# Side-chain replacements in a minibinder against TfoX

The surface covered by this binder was a mostly helical part of competence protein TfoX from an Acidobacteriota bacterium, possibly a single domain of that protein. It combined acidic and basic side chains with a few aromatic and aliphatic ones.

Target sequence: MASNEKLESLPNVGRVIAAKLRKIGIGSVSQFRERDPYEVFEQMRAEVDPDLCRCALASIVGAHYGVKWHKITAESAREYERRHPGFVWGKC

Starting 92-residue minibinder: PSARERAARRSRRYLASFDLEAAAERLLRASDGELERIVRERARAMRAHGLTLSKALTLFGQVFRLVREVSPEKMRALSEVIRRVMPGYESQ

Predicted structure:
């Protein structure tokens, strides 16, 4: 019962993002929730898709907190930049 | 200064004086049953000091990073709590 919930049940997470999460070993909501969403995004960029942009980050962070990604795009991008000095966002 | 600028100053002062380690320590010492109450108290305080949803999430994320370093198990419980609390942040 626990851990049967599919990734696509998370807010902001559709089939494309879910497939990328699975590629880094995150296959369940339980596995997703125990991770730091900024570290998850960093790993997704490093291992799956280096072109993921700030909207994808906001989707992952919002999924973690149960909020829509549109509400948090600017601040989540700013926090990622604080954690990664010198990082520059590509185009969305 | 405008009312908007004064509110932004209040928010920045709250953030600048926020004791991340004390906040993390309180969560680590609390029982899992107390976590929701503590998080709701903190969210109310953040809202009262003018923090937007996105700034509140950033501050919680900084606290949670410290909690995760000590107790991944506690962080899993907090993830469930924060997901229940934060969707209602703006309507408190």
């Amino acid at each position: 019962m626990a851990s049967n919930e599919k990734l696509e049940s998370l807010p902001n997470v559709g089939r494309v993002i879910a497939a990328k999460l699975r590629k880094i070993g995150i296959g369940s909501v339980s596995q997703f929730r125990e991770r730091d969403p900024y570290e998850v995004f960093e790993q997704m960029r490093a291992e799956v898709d280096p072109d993921l942009c700030r909207c994808a980050l906001a989707s992952i962070v919002g999924a973690h907190y149960g909020v829509k990604w549109h509400k948090i795009t600017a601040e989540s991008a700013r926090e990622y930049e604080r954690r990664h000095p010198g990082f520059v966002w590509g185009k969305c | 200064p405008s009312a908007r600028e004064r509110a932004a100053r209040r928010s920045r002062r709250y953030l600048a004086s926020f004791d991340l380690e004390a906040a993390a320590e309180r969560l680590l010492r609390a029982s899992d049953g107390e976590l929701e109450r503590i998080v709701r108290e903190r969210a109310r305080a953040m809202r009262a000091h003018g923090l937007t949803l996105s700034k509140a999430l950033t501050l919680f994320g900084q606290v949670f990073r410290l909690v995760r370093e000590v107790s991944p198990e506690k962080m899993r419980a907090l993830s469930e709590v924060i997901r229940r609390v934060m969707p209602g942040y703006e309507s408190q």

Nothing here was measured in a lab: all structures and binding changes were computed. A script chose the replacements, and each variant was built on and compared with the incumbent, meaning the best design up to that point.

## F64→H

Binder F64, in helix 4, had no contacts that could be trusted, because the starting design could not be reliably placed on the target. With histidine there, computed binding went up sharply, and this variant became the incumbent. The new side chain packed against target Y65 and hydrogen-bonded to it. Histidine probably helped by keeping a flat ring while adding a polar group that phenylalanine lacks.

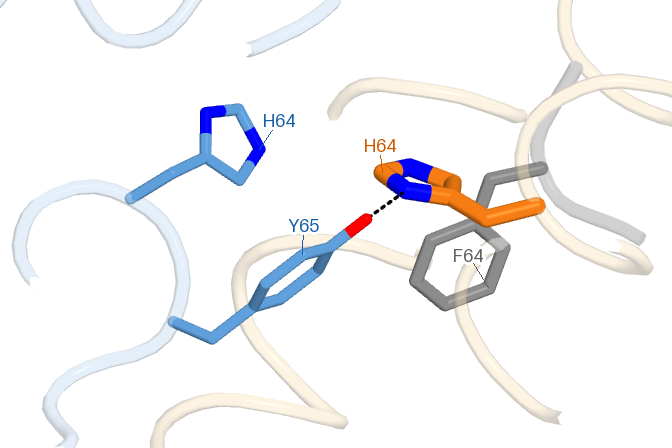
Binder F64→H near target H64 and Y65, with the old side chain gray, the new one orange and target residues blue. Throughout, dashed lines are the polar contacts of just the one model drawn; the text counts only contacts that most of the models share.

## S54→R

Binder S54, also in helix 4, rested against target I72 and E75. Arginine was predicted to destabilize the complex severely and was discarded. The model no longer settled on a binding position. Although arginine could in principle pair with E75, there was probably too little room for it.

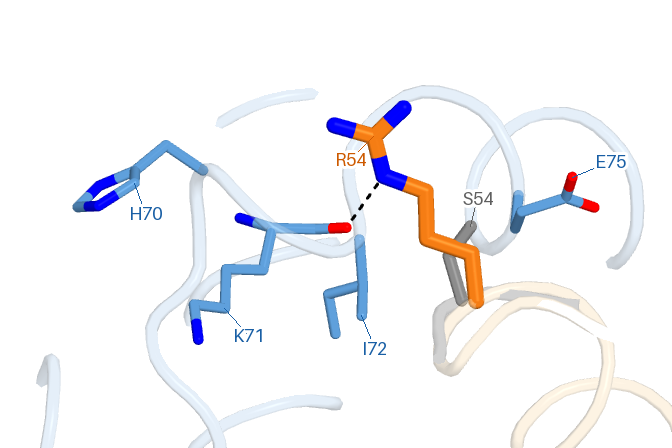
Binder S54→R with target H70, K71, I72 and E75.

## E90→D

In the binder's C-terminal loop, E90 formed a salt bridge with target K71. The aspartate variant was predicted to bind about as tightly and was not kept. The shorter acid found no stable partner, and contacts from binder L53 and R68 also disappeared. The salt bridge apparently contributed little.

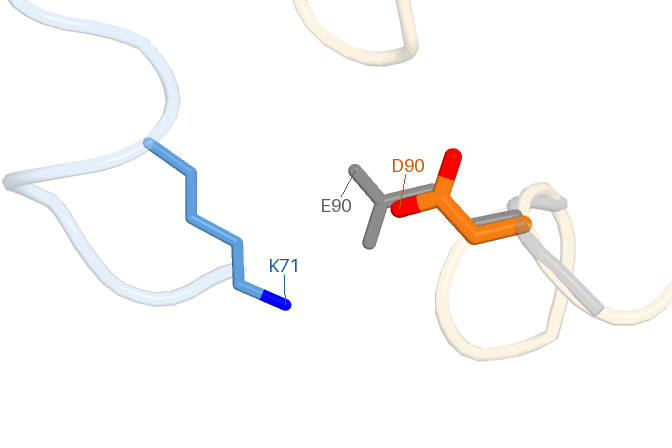
Binder E90→D with target K71.

## R83→Q and P87→S

Binder R83, in helix 5, lay against target R33, H64 and Y65, hydrogen-bonding to the H64 backbone but sharing R33's positive charge. Binder loop residue P87 only grazed target G66. Replacing both left computed binding essentially level, so the incumbent stayed. Q83 hydrogen-bonded to target R33 and leaned on Y65 and G66, while S87 had no lasting contact. Gains and losses across the interface may have cancelled.

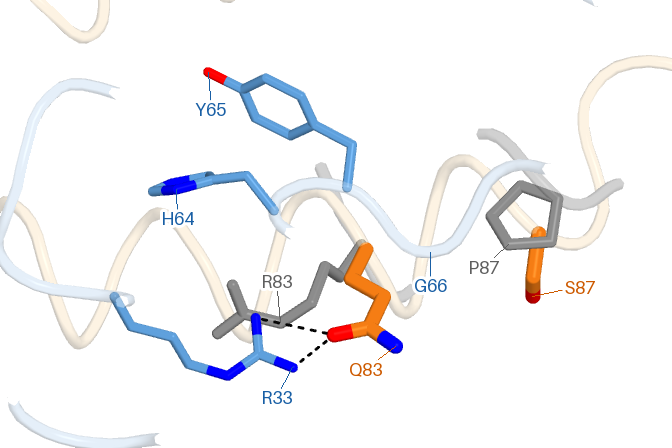
Binder R83→Q and P87→S with target R33, H64, Y65 and G66.

## S54→R and R83→M

This variant replaced binder S54, beside target I72 and E75, and binder R83, beside target R33, H64 and Y65. It was predicted to bind far more weakly and was dropped. No reliable docking emerged. Since arginine at 54 had done the same alone, the result said little about methionine.

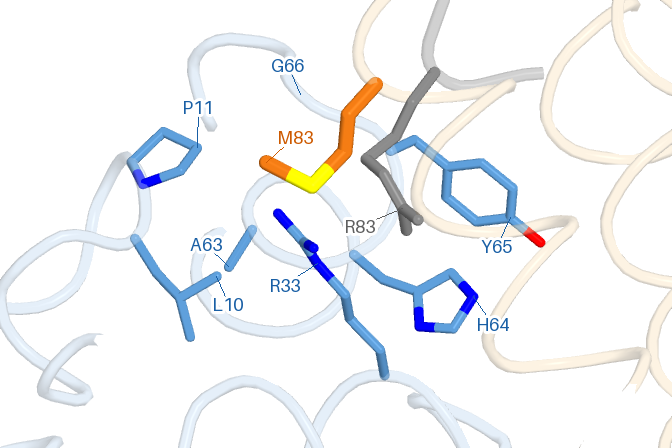
Binder R83→M with nearby target residues, including R33, H64, Y65 and G66.

## S54→G

Glycine removed the binder serine side chain that sat against target I72 and E75. This was expected to enhance affinity greatly, and the variant became the incumbent. G54 only brushed target K71, I72 and E75, but binder L53 now reached target V67, binder E90 packed against K71, and binder R76 formed a salt bridge with E34. Binder R68 lost its bridge to target E39. Glycine usually costs helix stability, but here it probably let the helix settle better against the target.

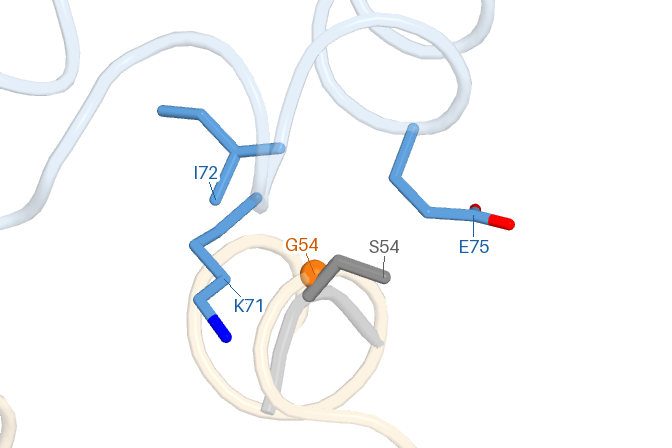
Binder S54→G with target K71, I72 and E75.

## K55→Q

Binder K55, in helix 4, lay along target E75 and formed a salt bridge with it. Glutamine made no appreciable difference to predicted affinity, and lysine was retained. Q55 kept the packing without the charge pair, suggesting that this bridge was dispensable.

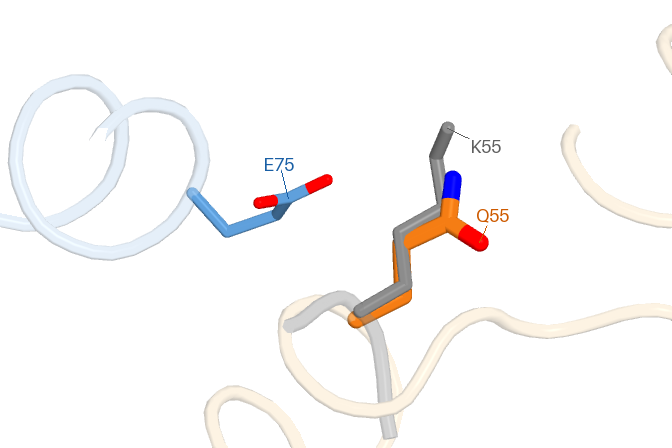
Binder K55→Q with target E75.

## R68→K and S79→T

Binder R68, in helix 4, rested on target D36, while binder S79, in helix 5, hydrogen-bonded to target H64. Together the replacements sent computed binding down steeply, and neither was kept. K68 formed a salt bridge with target E39. T79 kept the hydrogen bond, added one to the target R33 backbone and packed against both residues. Binder R83 lost its backbone hydrogen bond, and E90 its packing on target K71. These contacts did not clearly explain the drop, and neither replacement was tested alone.

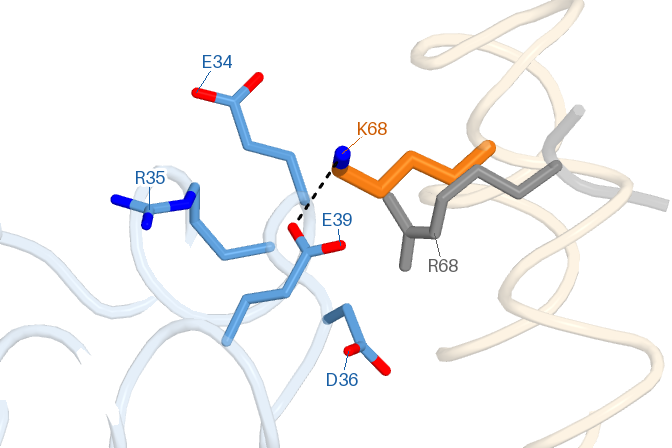
Binder R68→K with target E34, R35, D36 and E39.

## Q62→K

Binder Q62, in helix 4, packed against target E79 and hydrogen-bonded to it. Lysine was expected to reduce affinity and was rejected. It formed a salt bridge with E79 but also put positive charge near target R82. The bridge may not have made up for that repulsion and the loss of glutamine's hydrogen bond.

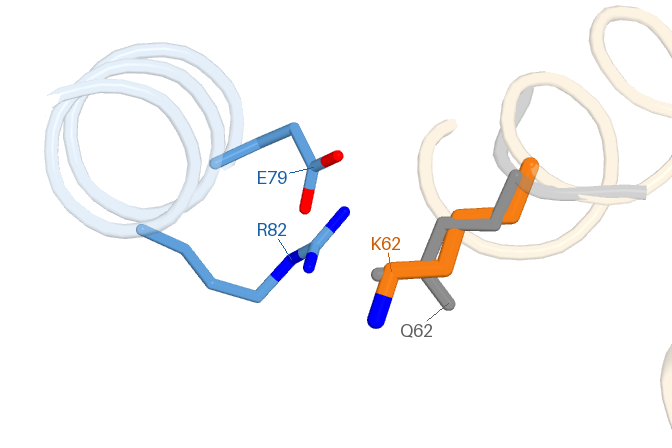
Binder Q62→K with target E79 and R82.

## R65→I

Binder R65, in helix 4, packed against target R83, close to the like charges of both R82 and R83. The isoleucine variant was predicted to bind much more weakly, so arginine stayed. I65 touched target D36 and R83, but binder L57 lost target I72, and binder R68 traded D36 for E39. A short, branched hydrocarbon may have suited this charged patch poorly and shifted the helix, outweighing any relief of repulsion.

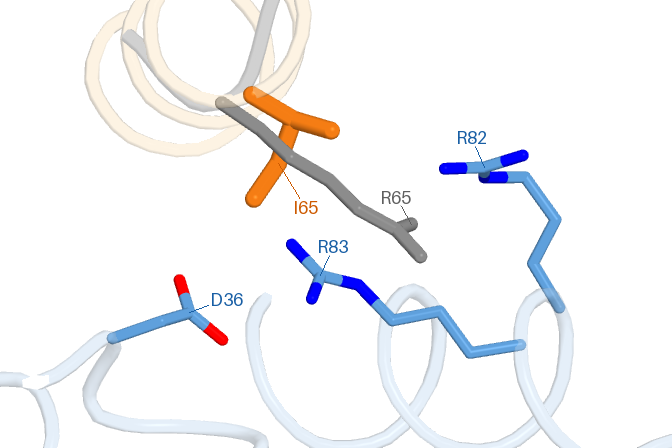
Binder R65→I with target D36, R82 and R83.

## G54→Y

Binder G54 made only glancing contact with target K71, I72 and E75. Tyrosine was predicted to destabilize the complex strongly and was discarded. As with arginine, the binder had no dependable position, consistent with a space too tight for a large side chain.

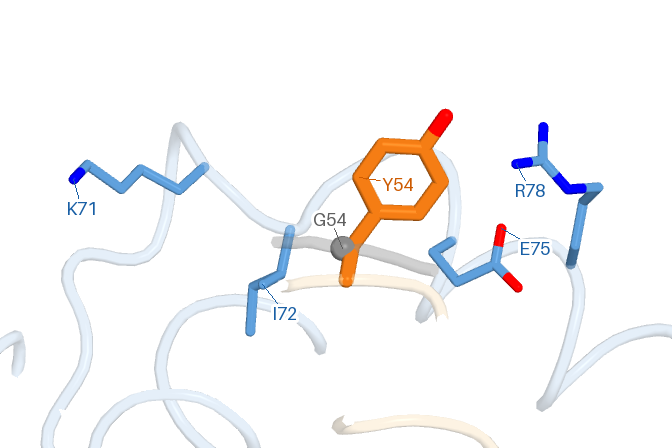
Binder G54→Y with target K71, I72, E75 and R78.

## H64→D and R68→D

Binder H64 packed against and hydrogen-bonded to target Y65, and binder R68 lay on target D36. With both changed to aspartate, computed binding went down and the incumbent stood. D64 kept the hydrogen bond but not the packing, D68 had no steady partner, and the salt bridges from binder K55 and R76 vanished. Losing the ring or placing an acid near target E34 and D36 could each have contributed.

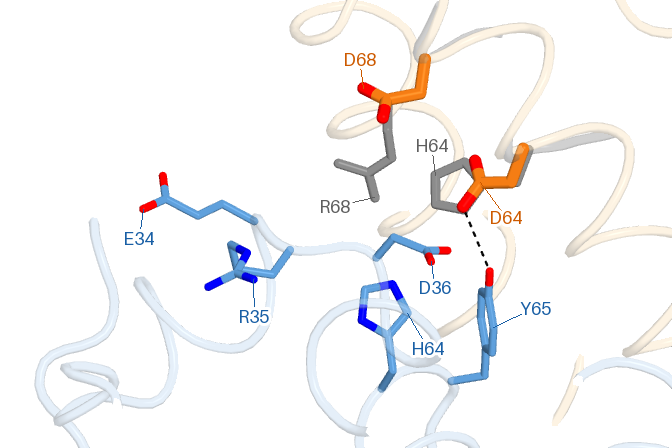
Binder H64→D and R68→D with target E34, R35, D36, H64 and Y65.

## Q62→L and R68→E

Here the replacements were at binder Q62, hydrogen-bonded to target E79, and binder R68, resting on target D36. The pair was expected to reduce affinity greatly and was not kept. L62 scarcely reached target E79 and R82, E68 held no contact, and binder R76 again lost target E34. A missing hydrogen bond and repulsion between acids were both plausible causes, but could not be separated.

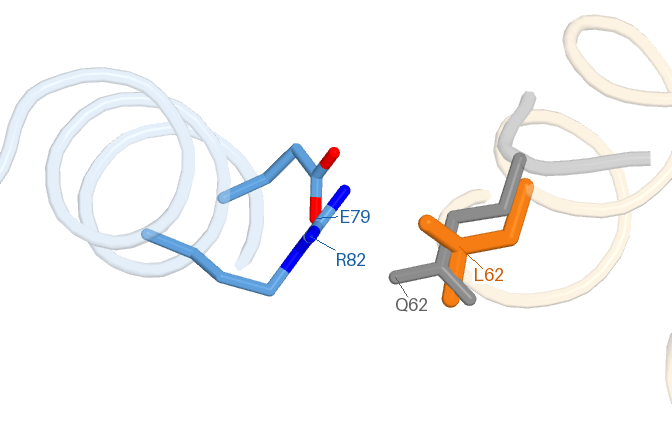
Binder Q62→L with target E79 and R82.

## P87→V

Binder P87 lightly touched target Y65 and G66 from its loop. Valine was predicted to destabilize the complex, so proline remained. V87 made no persistent contact, and binder R68 left target D36, although binder M75 and S79 gained packing. The contacts offered no clear explanation, and serine had been tolerated here alongside R83→Q, so proline did not appear essential.

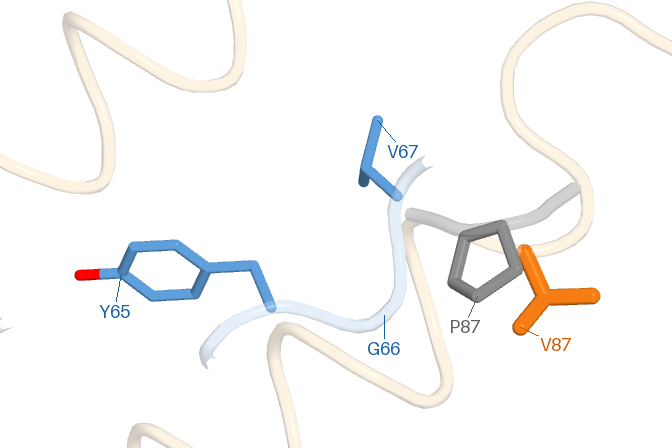
Binder P87→V with target Y65, G66 and V67.

## K55→G

Glycine removed the binder lysine that packed and paired with target E75. Computed binding hardly moved, and the incumbent was retained. G55 only skimmed E75, suggesting that even the packing at this position mattered little.

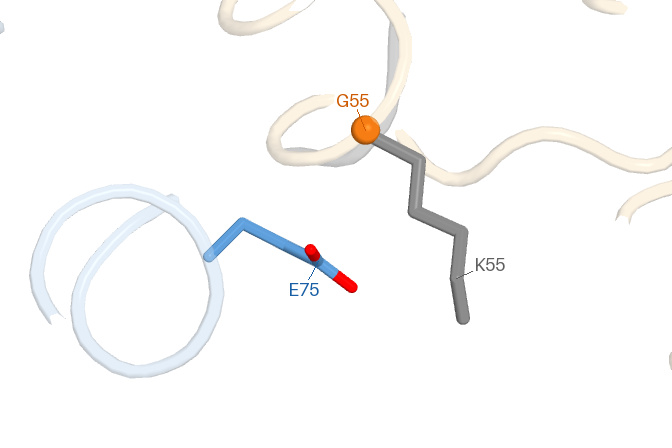
Binder K55→G with target E75.

## G54→N

Asparagine replaced binder G54, which faintly contacted target K71, I72 and E75. The variant was predicted to bind far more weakly and was rejected. Again no reliable complex formed in the model. Even a modest polar side chain seemed too large where serine had only been tolerated.

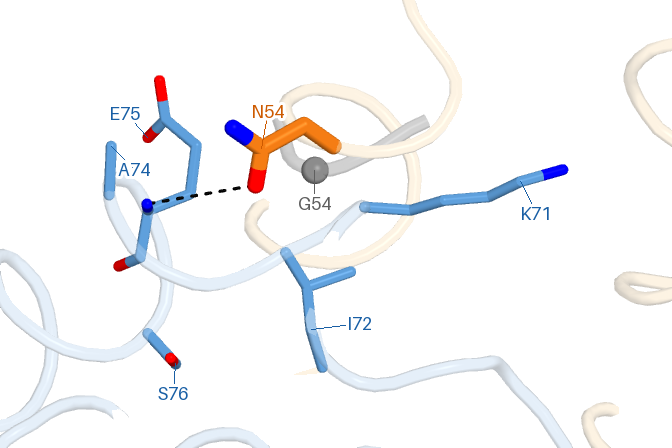
Binder G54→N with target K71, I72, A74, E75 and S76.

## Q62→R and S79→R

Binder Q62 hydrogen-bonded to target E79, and binder S79 to target H64. The double arginine variant was predicted to bind more tightly and became the incumbent. R62 formed a salt bridge with target E79 and packed against both E79 and R82, despite the latter's like charge. R79 lay against target R33 and H64 and hydrogen-bonded to the R33 backbone, while binder R83 gave up some contacts there.

Neither replacement could be credited alone. Lysine at 62 and threonine at 79 had made similar contacts in variants predicted to be weaker, so any advantage may have come from arginine's reach and broad, flat end group.

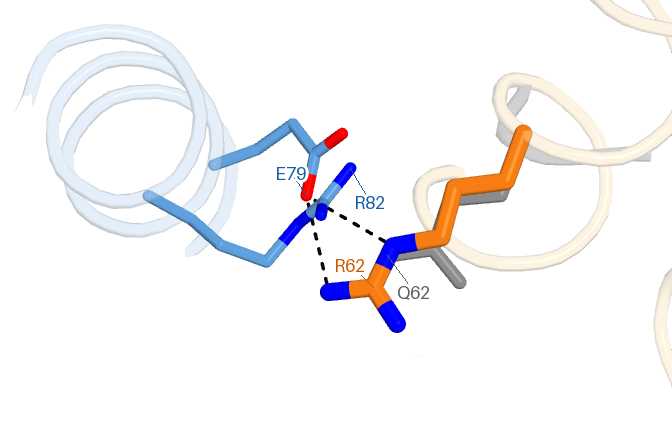
Binder Q62→R with target E79 and R82.

## R83→E

Binder R83 now packed against target H64 and Y65, still near the positive R33. Reversing its charge was expected to leave affinity about the same, and the replacement was not adopted. E83 formed a salt bridge with target R33 but no longer touched H64, and binder R79 switched its backbone hydrogen bond from target R33 to H64. The rearrangement seemed to be an even trade.

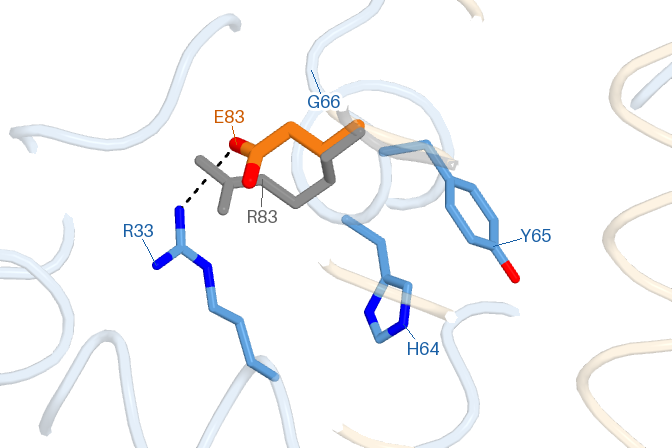
Binder R83→E with target R33, H64, Y65 and G66.

## K55→Q

Binder K55, still packed and paired with target E75, was replaced by glutamine in the double arginine background. Computed binding was again effectively unchanged, and lysine stayed. Q55 preserved only the packing, supporting the view that the charge was optional.

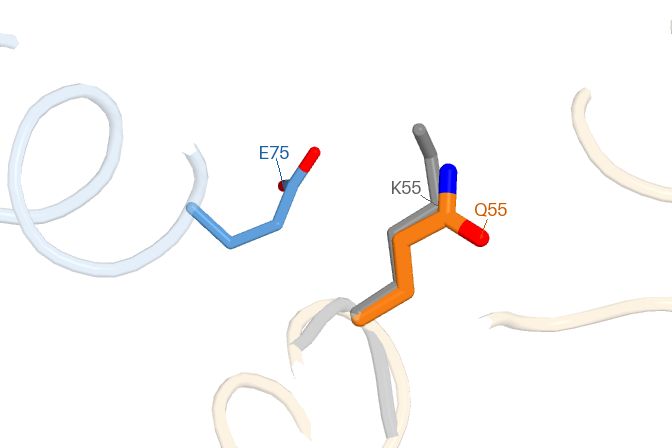
Binder K55→Q with target E75.

## The resulting design

The best design carried F64→H, S54→G, Q62→R and S79→R. It had a confidently modelled interface and was predicted to bind far more tightly than the start.

Final sequence: PSARERAARRSRRYLASFDLEAAAERLLRASDGELERIVRERARAMRAHGLTLGKALTLFGRVHRLVREVSPEKMRALREVIRRVMPGYESQ

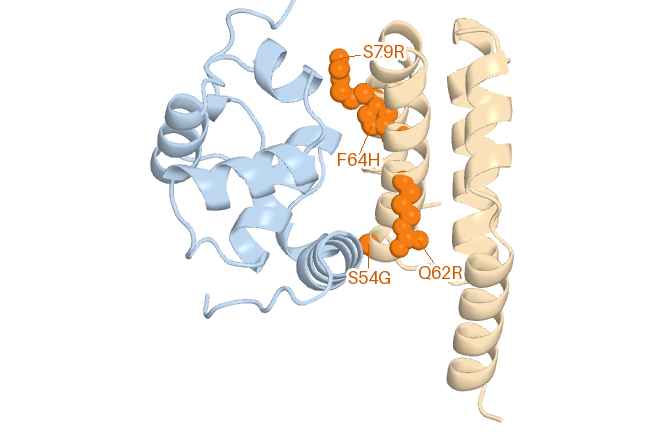
The final complex, with the target pale blue, the binder pale orange and side chains that differ from the start as orange spheres.

## What this target wants from a binder

The predictions favored an interface built on binder helices 4 and 5. Its clearest preferences were glycine at binder 54, facing target K71, I72 and E75, and a hydrogen-bonding ring, histidine, at binder 64 against target Y65. Binder L57 and I82 also packed against that tyrosine, with L57 extending to target V67 and I72, though neither binder position was varied.

Around this center, the models favored arginines: binder 62 and 79 as a pair, reaching target E79 and the R33/H64 patch, and binder 65 against target R83. Binder R68 and R76 met the acidic patch at target E34 and D36. Every variant replacing R68 was predicted to be weaker, though each carried a second change.

The predictions argued against anything larger than serine at binder 54, lysine at 62, isoleucine at 65, valine at 87 and, less certainly, acids at 68. Binder 55, 83 and 90 were more forgiving, and gaining or losing a salt bridge there barely changed computed binding. On this surface, room for the helix and the fit of each side chain appeared to matter more than charge pairing alone.